# Designing a minibinder against a DUF192 domain

## The starting interface

The starting design is a 75-residue minibinder with two helices and a short C-terminal tail. Its target is a DUF192 domain-containing protein from Pseudomonadota.

Target sequence: MHFDQINKYQLGFKLTLVTAALGLAACVSNAAGPGQSELATLDVRVGEHHVKAELANTDLSRQIGLMNRKELGKNSGMLFVFNRSETQCMWMKNTLIDLDVAFADPSGRILNIEQMKAGTADIHCSSGNAKLALEMNRNWFSKHGVVAGERLHVPEQAMDTQE

Starting binder sequence: FLFADDSGGSDSELARRYFARQMGRKLRRLARATERLEELIENGEDDSEEFEEVLERFLEIQYEILLSLEYGPFR

Predicted structure:
């Protein structure tokens, strides 16, 4: 087999992969909307309470979040670790369950807590520069007496991001 | 318009600025991946492991952009 023929086959394969991936992305966009399998979890301490949080630490995992999830365990949530400490904004489009969110700064101090209604396009932003967000079922923070100024204690390894 | 049910005021402006900032970052990442793919092709390395990795990154960024256009860049 000549070297030129090998290169042509590999180039054709790569071009086919690009075409297939674009087609797949378009299908996902038009079908049931985006979703993701359960991500790796970690223990997050919030005041005196422990939660099992899925870790969303990539652009794609953060953007999808809990979209299309039908339920979330009583003490389960999702921890968002952002690339930069800045104003962060969220909405509930394609999110099927009511959630509350705690935005926190790089030290884990909670800046503000927002209630977010399922399926709405209302925008909920951090009141200051947030590095973290913890999403829990509706009323989880209030039921556990968690308010702004309290701290999220996140394992140091989970704070590693693509800064 | 991106926020057609505009509630007005600073919240809508904050959201539009956040969206523009996030989209701009995605577009710059896409441009860098494209430039690297072009370099690898020009150097005859389009059958390399790096080319495949950069191509996969390029396609993932495209998917993120499609999601942003459909559902916004918010999480």
């Amino acid at each position: 087999m000549h070297f030129d023929q090998i290169n042509k086959y590999q180039l054709g394969f790569k071009l086919t992969l690009v075409t297939a991936a674009l087609g797949l992305a378009a299908c996902v966009s038009n079908a049931a909307g985006p979703g993701q399998s359960e991500l790796a979890t970690l223990d997050v301490r919030v005041g005196e309470h422990h939660v099992k949080a899925e870790l969303a630490n990539t652009d794609l995992s953060r953007q999808i979040g809990l979209m299309n999830r039908k339920e979330l365990g009583k003490n389960s949530g999702m921890l968002f670790v952002f690339n930069r400490s800045e104003t962060q904004c969220m909405w509930m489009k394609n999110t099927l369950i009511d959630l509350d969110v705690a935005f926190a700064d790089p030290s884990g101090r909670i800046l503000n807590i927002e209630q977010m209604k399922a399926g709405t396009a209302d925008i909920h932003c951090s009141s200051g520069n947030a590095k973290l967000a913890l999403e829990m079922n509706r009323n989880w923070f209030s039921k556990h007496g968690v308010v702004a100024g309290e701290r999220l204690h996140v394992p140091e390894q989970a704070m590693d991001t693509q800064e | 318009f991106l926020f057609a049910d505009d509630s007005g005021g600073s919240d809508s402006e904050l959201a539009r600025r956040y969206f523009a900032r996030q989209m701009g970052r995605k577009l710059r990442r896409l441009a860098r991946a494209t430039e690297r793919l072009e370099e690898l092709i020009e150097n005859g390395e389009d059958d390399s492991e790096e080319f495949e990795e950069v191509l996969e990154r390029f396609l993932e960024i495209q998917y993120e952009i499609l999601l942003s256009l459909e559902y916004g860049p918010f999480r």

The binder's first helix lies against target loops around Thr87, Cys89 and Ile123, and its arginines form salt bridges with target Glu86 and Asp59. The second helix rests on the target helix carrying Leu60 and Gln63, and also reaches target Val18 and Leu22. The tail runs along target Cys89 to Trp91.

All structures and outcomes here are computational predictions, plausible but not verified by experiment. Each design adds a mutation to the current lead, the best binder so far, and is compared with it.

## The tail and the helix contacts around it

What happens with Phe74Asn? In the binder's tail, Phe74 packs against target Cys89, Met90, Trp91 and Ile123.

Result: The modelled interface improves, and this design becomes the current lead. Asn74 keeps the Met90 contact and hydrogen-bonds to the backbone of target Cys89, while its own backbone pairs with that of target Trp91. Binder Ala15 and Tyr18 now reach Trp91 too. This exposed stretch of backbone seems to suit a small polar partner better than a bulky ring.

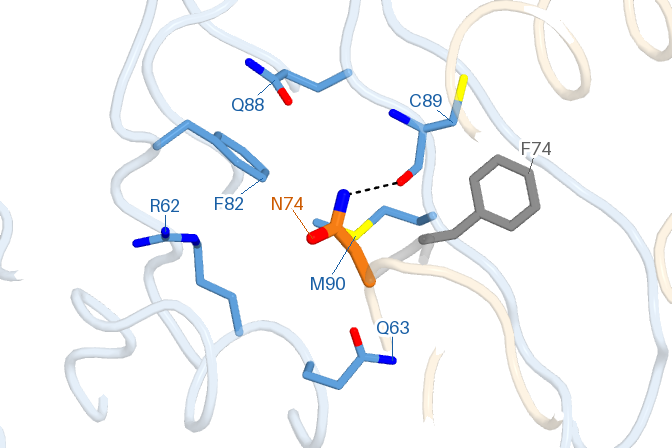
Phe74Asn near target Cys89 and Met90, with the old binder laid onto the new pose, the old side chain gray, the new one orange and target residues blue. Only one of the repeated predictions is pictured each time, with dashes for its possible hydrogen bonds; the text follows the consensus of the predictions, so the two can differ.

How does Pro73Leu fare? Binder Pro73, also in the tail, rests on target Trp91.

Result: The mutation is predicted to be deleterious and is dropped. Leu73 only grazes target Gln63 and Trp91. Binder Ala15 and Tyr18 lose hold of Trp91, and binder Glu70 loses its salt bridge with target Lys93. With this version of the tail, proline's rigidity may help keep the neighboring contacts in place.

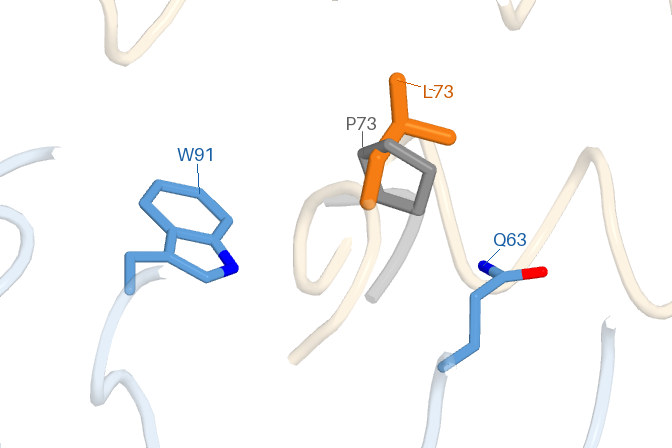
Pro73Leu beside target Gln63 and Trp91.

What does Tyr18Leu do? Tyr18, on the binder's first helix, packs against target Thr87, Gln88, Cys89 and Trp91 and hydrogen-bonds to Gln88.

Result: This is a large predicted loss, and Tyr18 stays. The complex can no longer be modelled reliably, so there are no new contacts to interpret. Leucine has neither a broad ring nor a hydroxyl, and their combined absence probably removes an anchor.

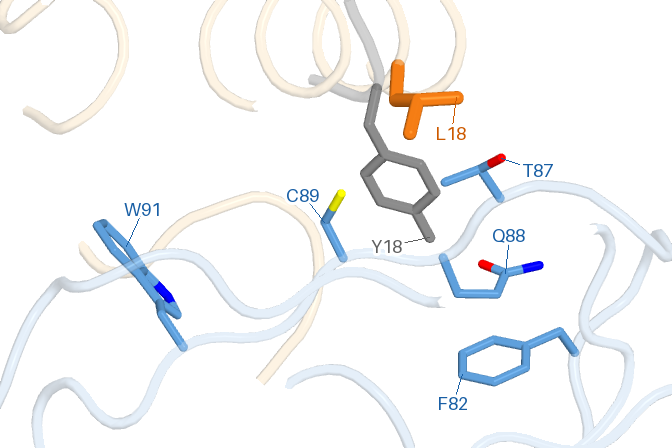
Tyr18Leu with target Phe82, Thr87, Gln88, Cys89 and Trp91.

What follows from Leu67Met? On the binder's second helix, Leu67 sits against target Pro34 and Gln63.

Result: The design is predicted to bind more weakly and is set aside. Met67 merely brushes target Pro34, Leu60, Gln63 and Ile64, and binder Ala15 and Tyr18 again lose Trp91. Branched leucine may fill this spot more snugly than slender, flexible methionine.

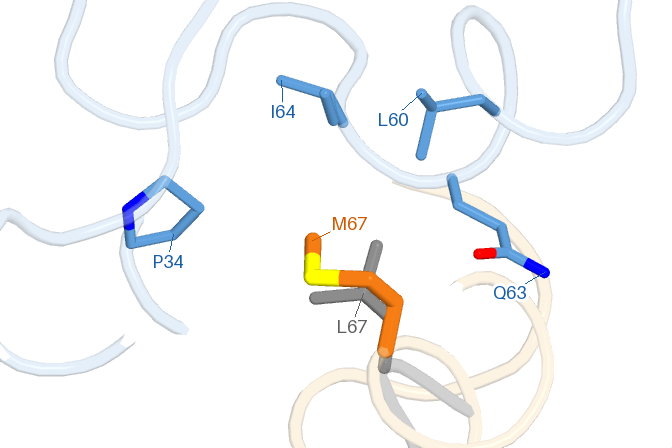
Leu67Met among target Pro34, Leu60, Gln63 and Ile64.

How does the interface respond to Arg75His? In the current lead, the binder's last residue packs against target Ile64, Met67, Trp91, Met92 and Thr95. It hydrogen-bonds to Thr95 and to the backbones of target Arg62 and Trp91.

Result: The mutation is predicted to boost binding and joins Asn74 in the current lead. His75 keeps the backbone bond to target Arg62 and the packing on Met67, Trp91 and Met92, and it bonds to the backbones of target Gln63 and Lys93. A compact ring that can hydrogen-bond probably fits this partly nonpolar site better than a long, charged side chain.

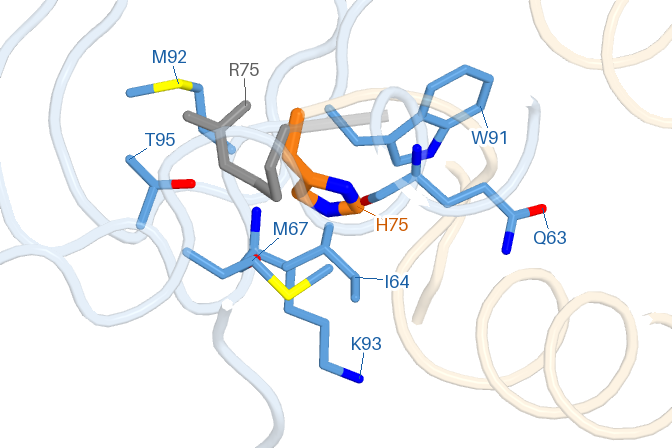
Arg75His with target Gln63, Met67, Trp91, Met92 and Lys93.

What is the effect of Lys26Arg? Lys26, on the binder's first helix, hydrogen-bonds to target Gln63.

Result: The modelled interface deteriorates, so Lys26 remains. Arg26 trades the Gln63 bond for a salt bridge with target Asp59. The contacts do not clearly explain the loss, but they show that a new charge pair is no guarantee of a predicted gain.

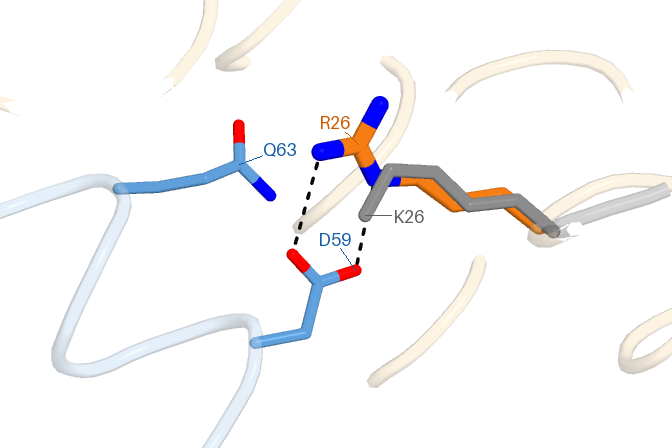
Lys26Arg near target Asp59 and Gln63.

What does Pro73Leu do with His75 in place? Binder Pro73 still lies on target Trp91.

Result: This time it is predicted to be neutral, and the current lead stands. Leu73 packs on target Gln63 and Trp91 and forms a backbone hydrogen bond with Trp91, although binder Ala15 loses its Trp91 contact. The altered tail apparently accommodates leucine, so a mutation's effect can depend on its neighbors.

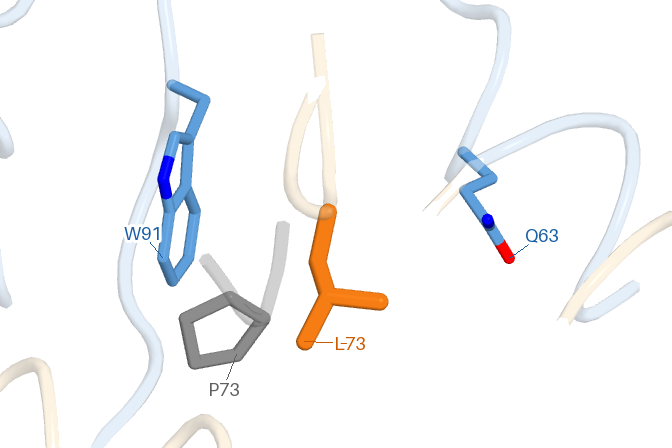
Pro73Leu in the His75 binder, with target Gln63 and Trp91.

## The start of the first helix

How does Leu14Lys behave? In the current lead, binder Leu14 makes only glancing contact with target Cys89 and Cys125.

Result: Predicted binding is essentially unchanged, and Leu14 is kept. Lys14 packs on target Cys125 and hydrogen-bonds to the backbone of target Ser126. The position is probably exposed enough to tolerate a charge, with little to gain from the extra bond.

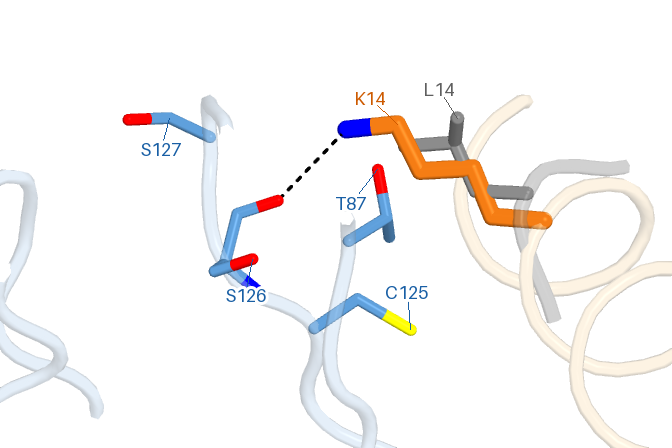
Leu14Lys near target Thr87, Cys125, Ser126 and Ser127.

What about Ser12Thr? Binder Ser12 has no lasting contact with the target.

Result: The mutation is predicted to be neutral and is not adopted. Thr12 also stays clear of the target, so its extra methyl group presumably has nothing to pack against.

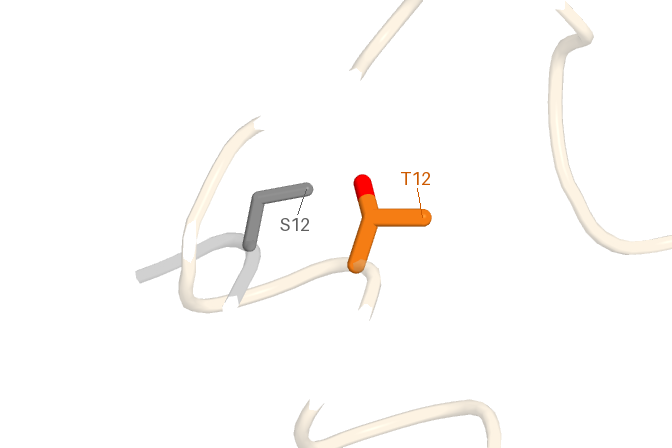
Ser12Thr, with no target residue close enough to be drawn.

What comes of Ala15Tyr? The methyl group of binder Ala15 touches target Trp91 and Ile123.

Result: Tyrosine is predicted to diminish binding, and Ala15 stays. Tyr15 touches the same target residues, so the contacts alone do not account for the loss. The ring may be too bulky for a space that alanine already fills.

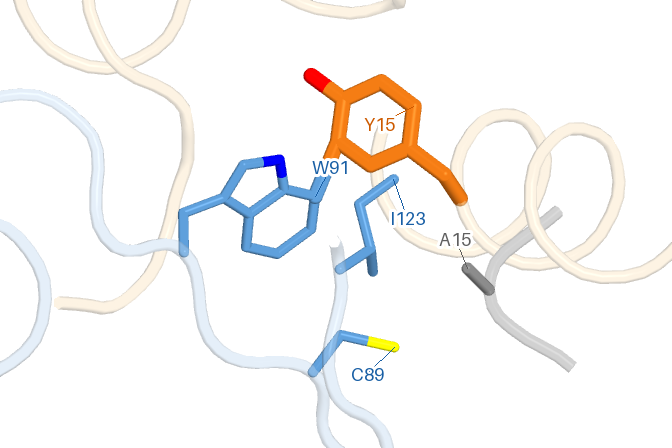
Ala15Tyr with target Cys89, Trp91 and Ile123.

## Where the second helix meets the tail

Does Ser68Ala make a difference? Ser68, on the binder's second helix, only skims target Gln63 in the current lead.

Result: The modelled interface holds steady, and Ser68 is retained. Ala68 meets Gln63 just as lightly, suggesting that the serine hydroxyl contributes little.

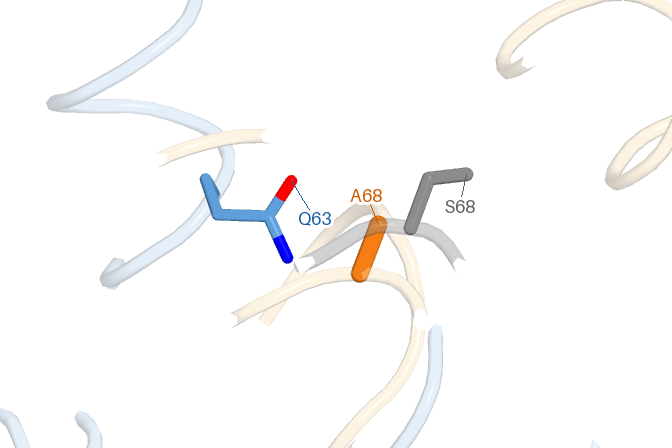
Ser68Ala next to target Gln63.

What happens with Tyr71Glu? At the end of the same helix, Tyr71 packs against target Pro34, Met67, Lys93 and Asn94.

Result: Weaker binding is predicted, and the mutation is discarded. Glu71 still touches target Met67 and Lys93 and hydrogen-bonds to Asn94, but it no longer reaches Pro34. The salt bridge from binder Glu70 to target Lys93 also disappears. Despite the nearby lysine, this patch seems to prefer a broad ring to another negative charge.

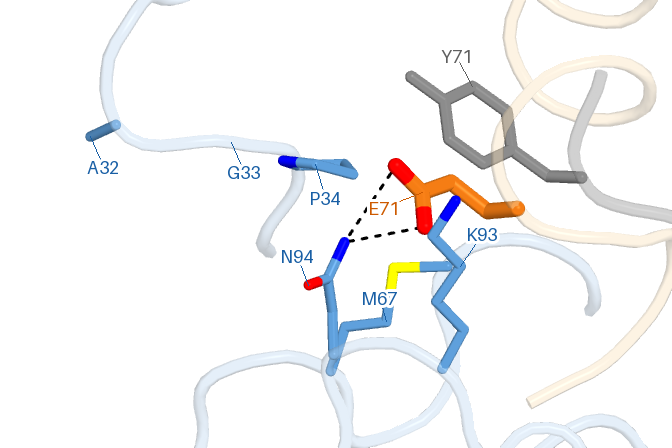
Tyr71Glu with target Pro34, Met67, Lys93 and Asn94.

How does Pro73Ile compare? The mutation replaces the tail proline that rests on target Trp91.

Result: There is no clear predicted gain or loss, so Pro73 remains. Ile73 packs on target Trp91 as well, while binder Ser68 gains a hydrogen bond to target Gln63 and binder Ala15 loses Trp91. With His75 present, several nonpolar side chains appear to serve here.

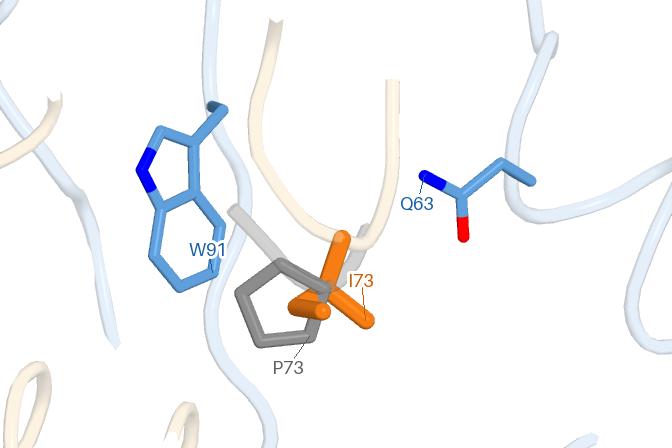
Pro73Ile beside target Gln63 and Trp91.

## The binding faces of the helices

What is the effect of Tyr18Phe? This removes only the hydroxyl from binder Tyr18, which packs along target Thr87 to Cys89 and Trp91 and hydrogen-bonds to Gln88.

Result: The modelled interface deteriorates, though less severely than with leucine, and Tyr18 is kept. Phe18 still packs on target Gln88, Cys89 and Trp91 but loses the hydrogen bond and the Thr87 contact. Together, the variants suggest that the ring supports the pose and the hydroxyl adds a useful polar link.

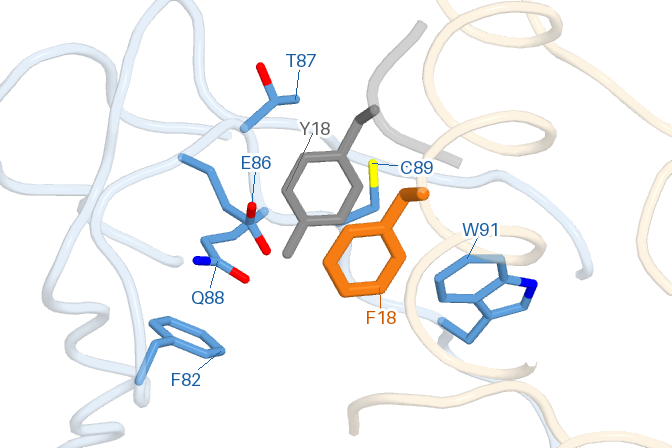
Tyr18Phe with target Thr87, Gln88, Cys89 and Trp91.

What does Leu14Ile do? Binder Leu14 sits loosely beside target Cys89 and Cys125.

Result: Isoleucine is predicted to be neutral and is not carried forward. Ile14 packs on target Cys125, as lysine does. Such different side chains faring alike suggests a permissive edge of the interface.

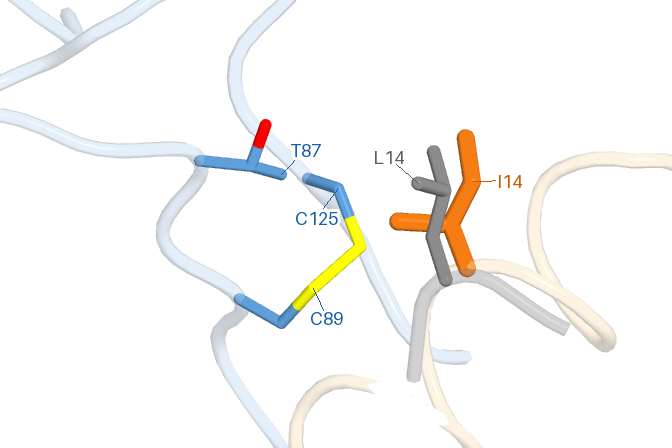
Leu14Ile near target Thr87, Cys89 and Cys125.

How does Glu64Ile fare? Glu64, on the binder's second helix, packs against target Asp59 and Leu60, with its negative charge close to that of Asp59. It also has a hydrogen bond to target Gln63 involving the backbone.

Result: The design is predicted to bind more tightly and becomes the current lead. Ile64 packs on target Asp59, Leu60 and Gln63, although the hydrogen bond goes and binder Ala15 loses its Trp91 contact. Relief of charge repulsion and a nonpolar partner for Leu60 probably both help, but this design cannot separate them.

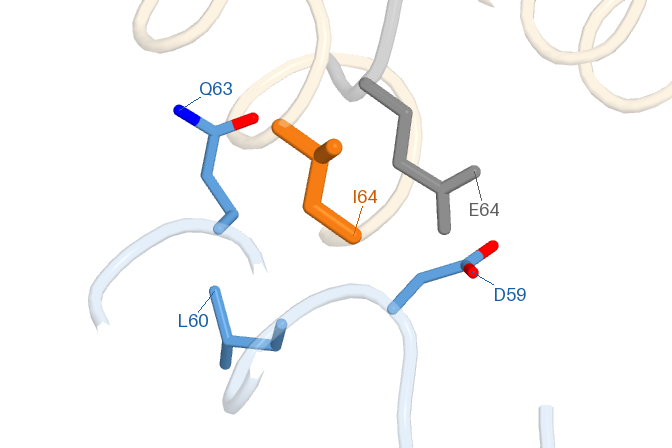
Glu64Ile against target Asp59, Leu60 and Gln63.

## What this target wants from a binder

The best design overall combines Phe74Asn, Arg75His and Glu64Ile. It shows a large predicted gain over the start, and its interface is modelled with confidence.

Final binder sequence: FLFADDSGGSDSELARRYFARQMGRKLRRLARATERLEELIENGEDDSEEFEEVLERFLEIQYIILLSLEYGPNH

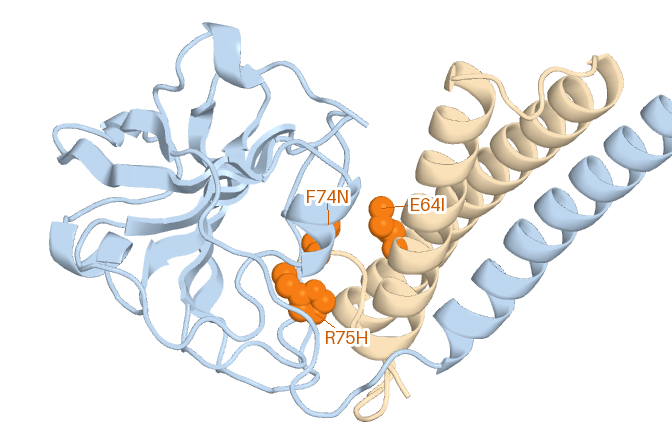
The whole final complex, with the target pale blue, the binder pale orange and the side chains that differ from the start as orange spheres.

In the tail, the predictions favor compact polar residues that hydrogen-bond to the target's backbone: Asn74 along target Cys89 to Trp91, and His75 between target Gln63 and Lys93.

On the first helix, they favor tyrosine at position 18, with both its ring and its hydroxyl, and a small residue at 15. On the second, they favor branched nonpolar side chains at 64 and 67, facing target Leu60, Gln63 and Pro34, and the ring of Tyr71 over target Pro34 and Met67. Binder Arg21, Arg25 and Arg29 retain their salt bridges to target Glu86 and Asp59, though their importance is untested.

Binder positions 12, 14 and 68 tolerate the substitutions tried, as does 73 once His75 is present. The predictions argue against an acid at binder position 64 or 71, a bulky ring at 15, methionine at 67, arginine at 26 and, above all, losing the aromatic side chain at 18.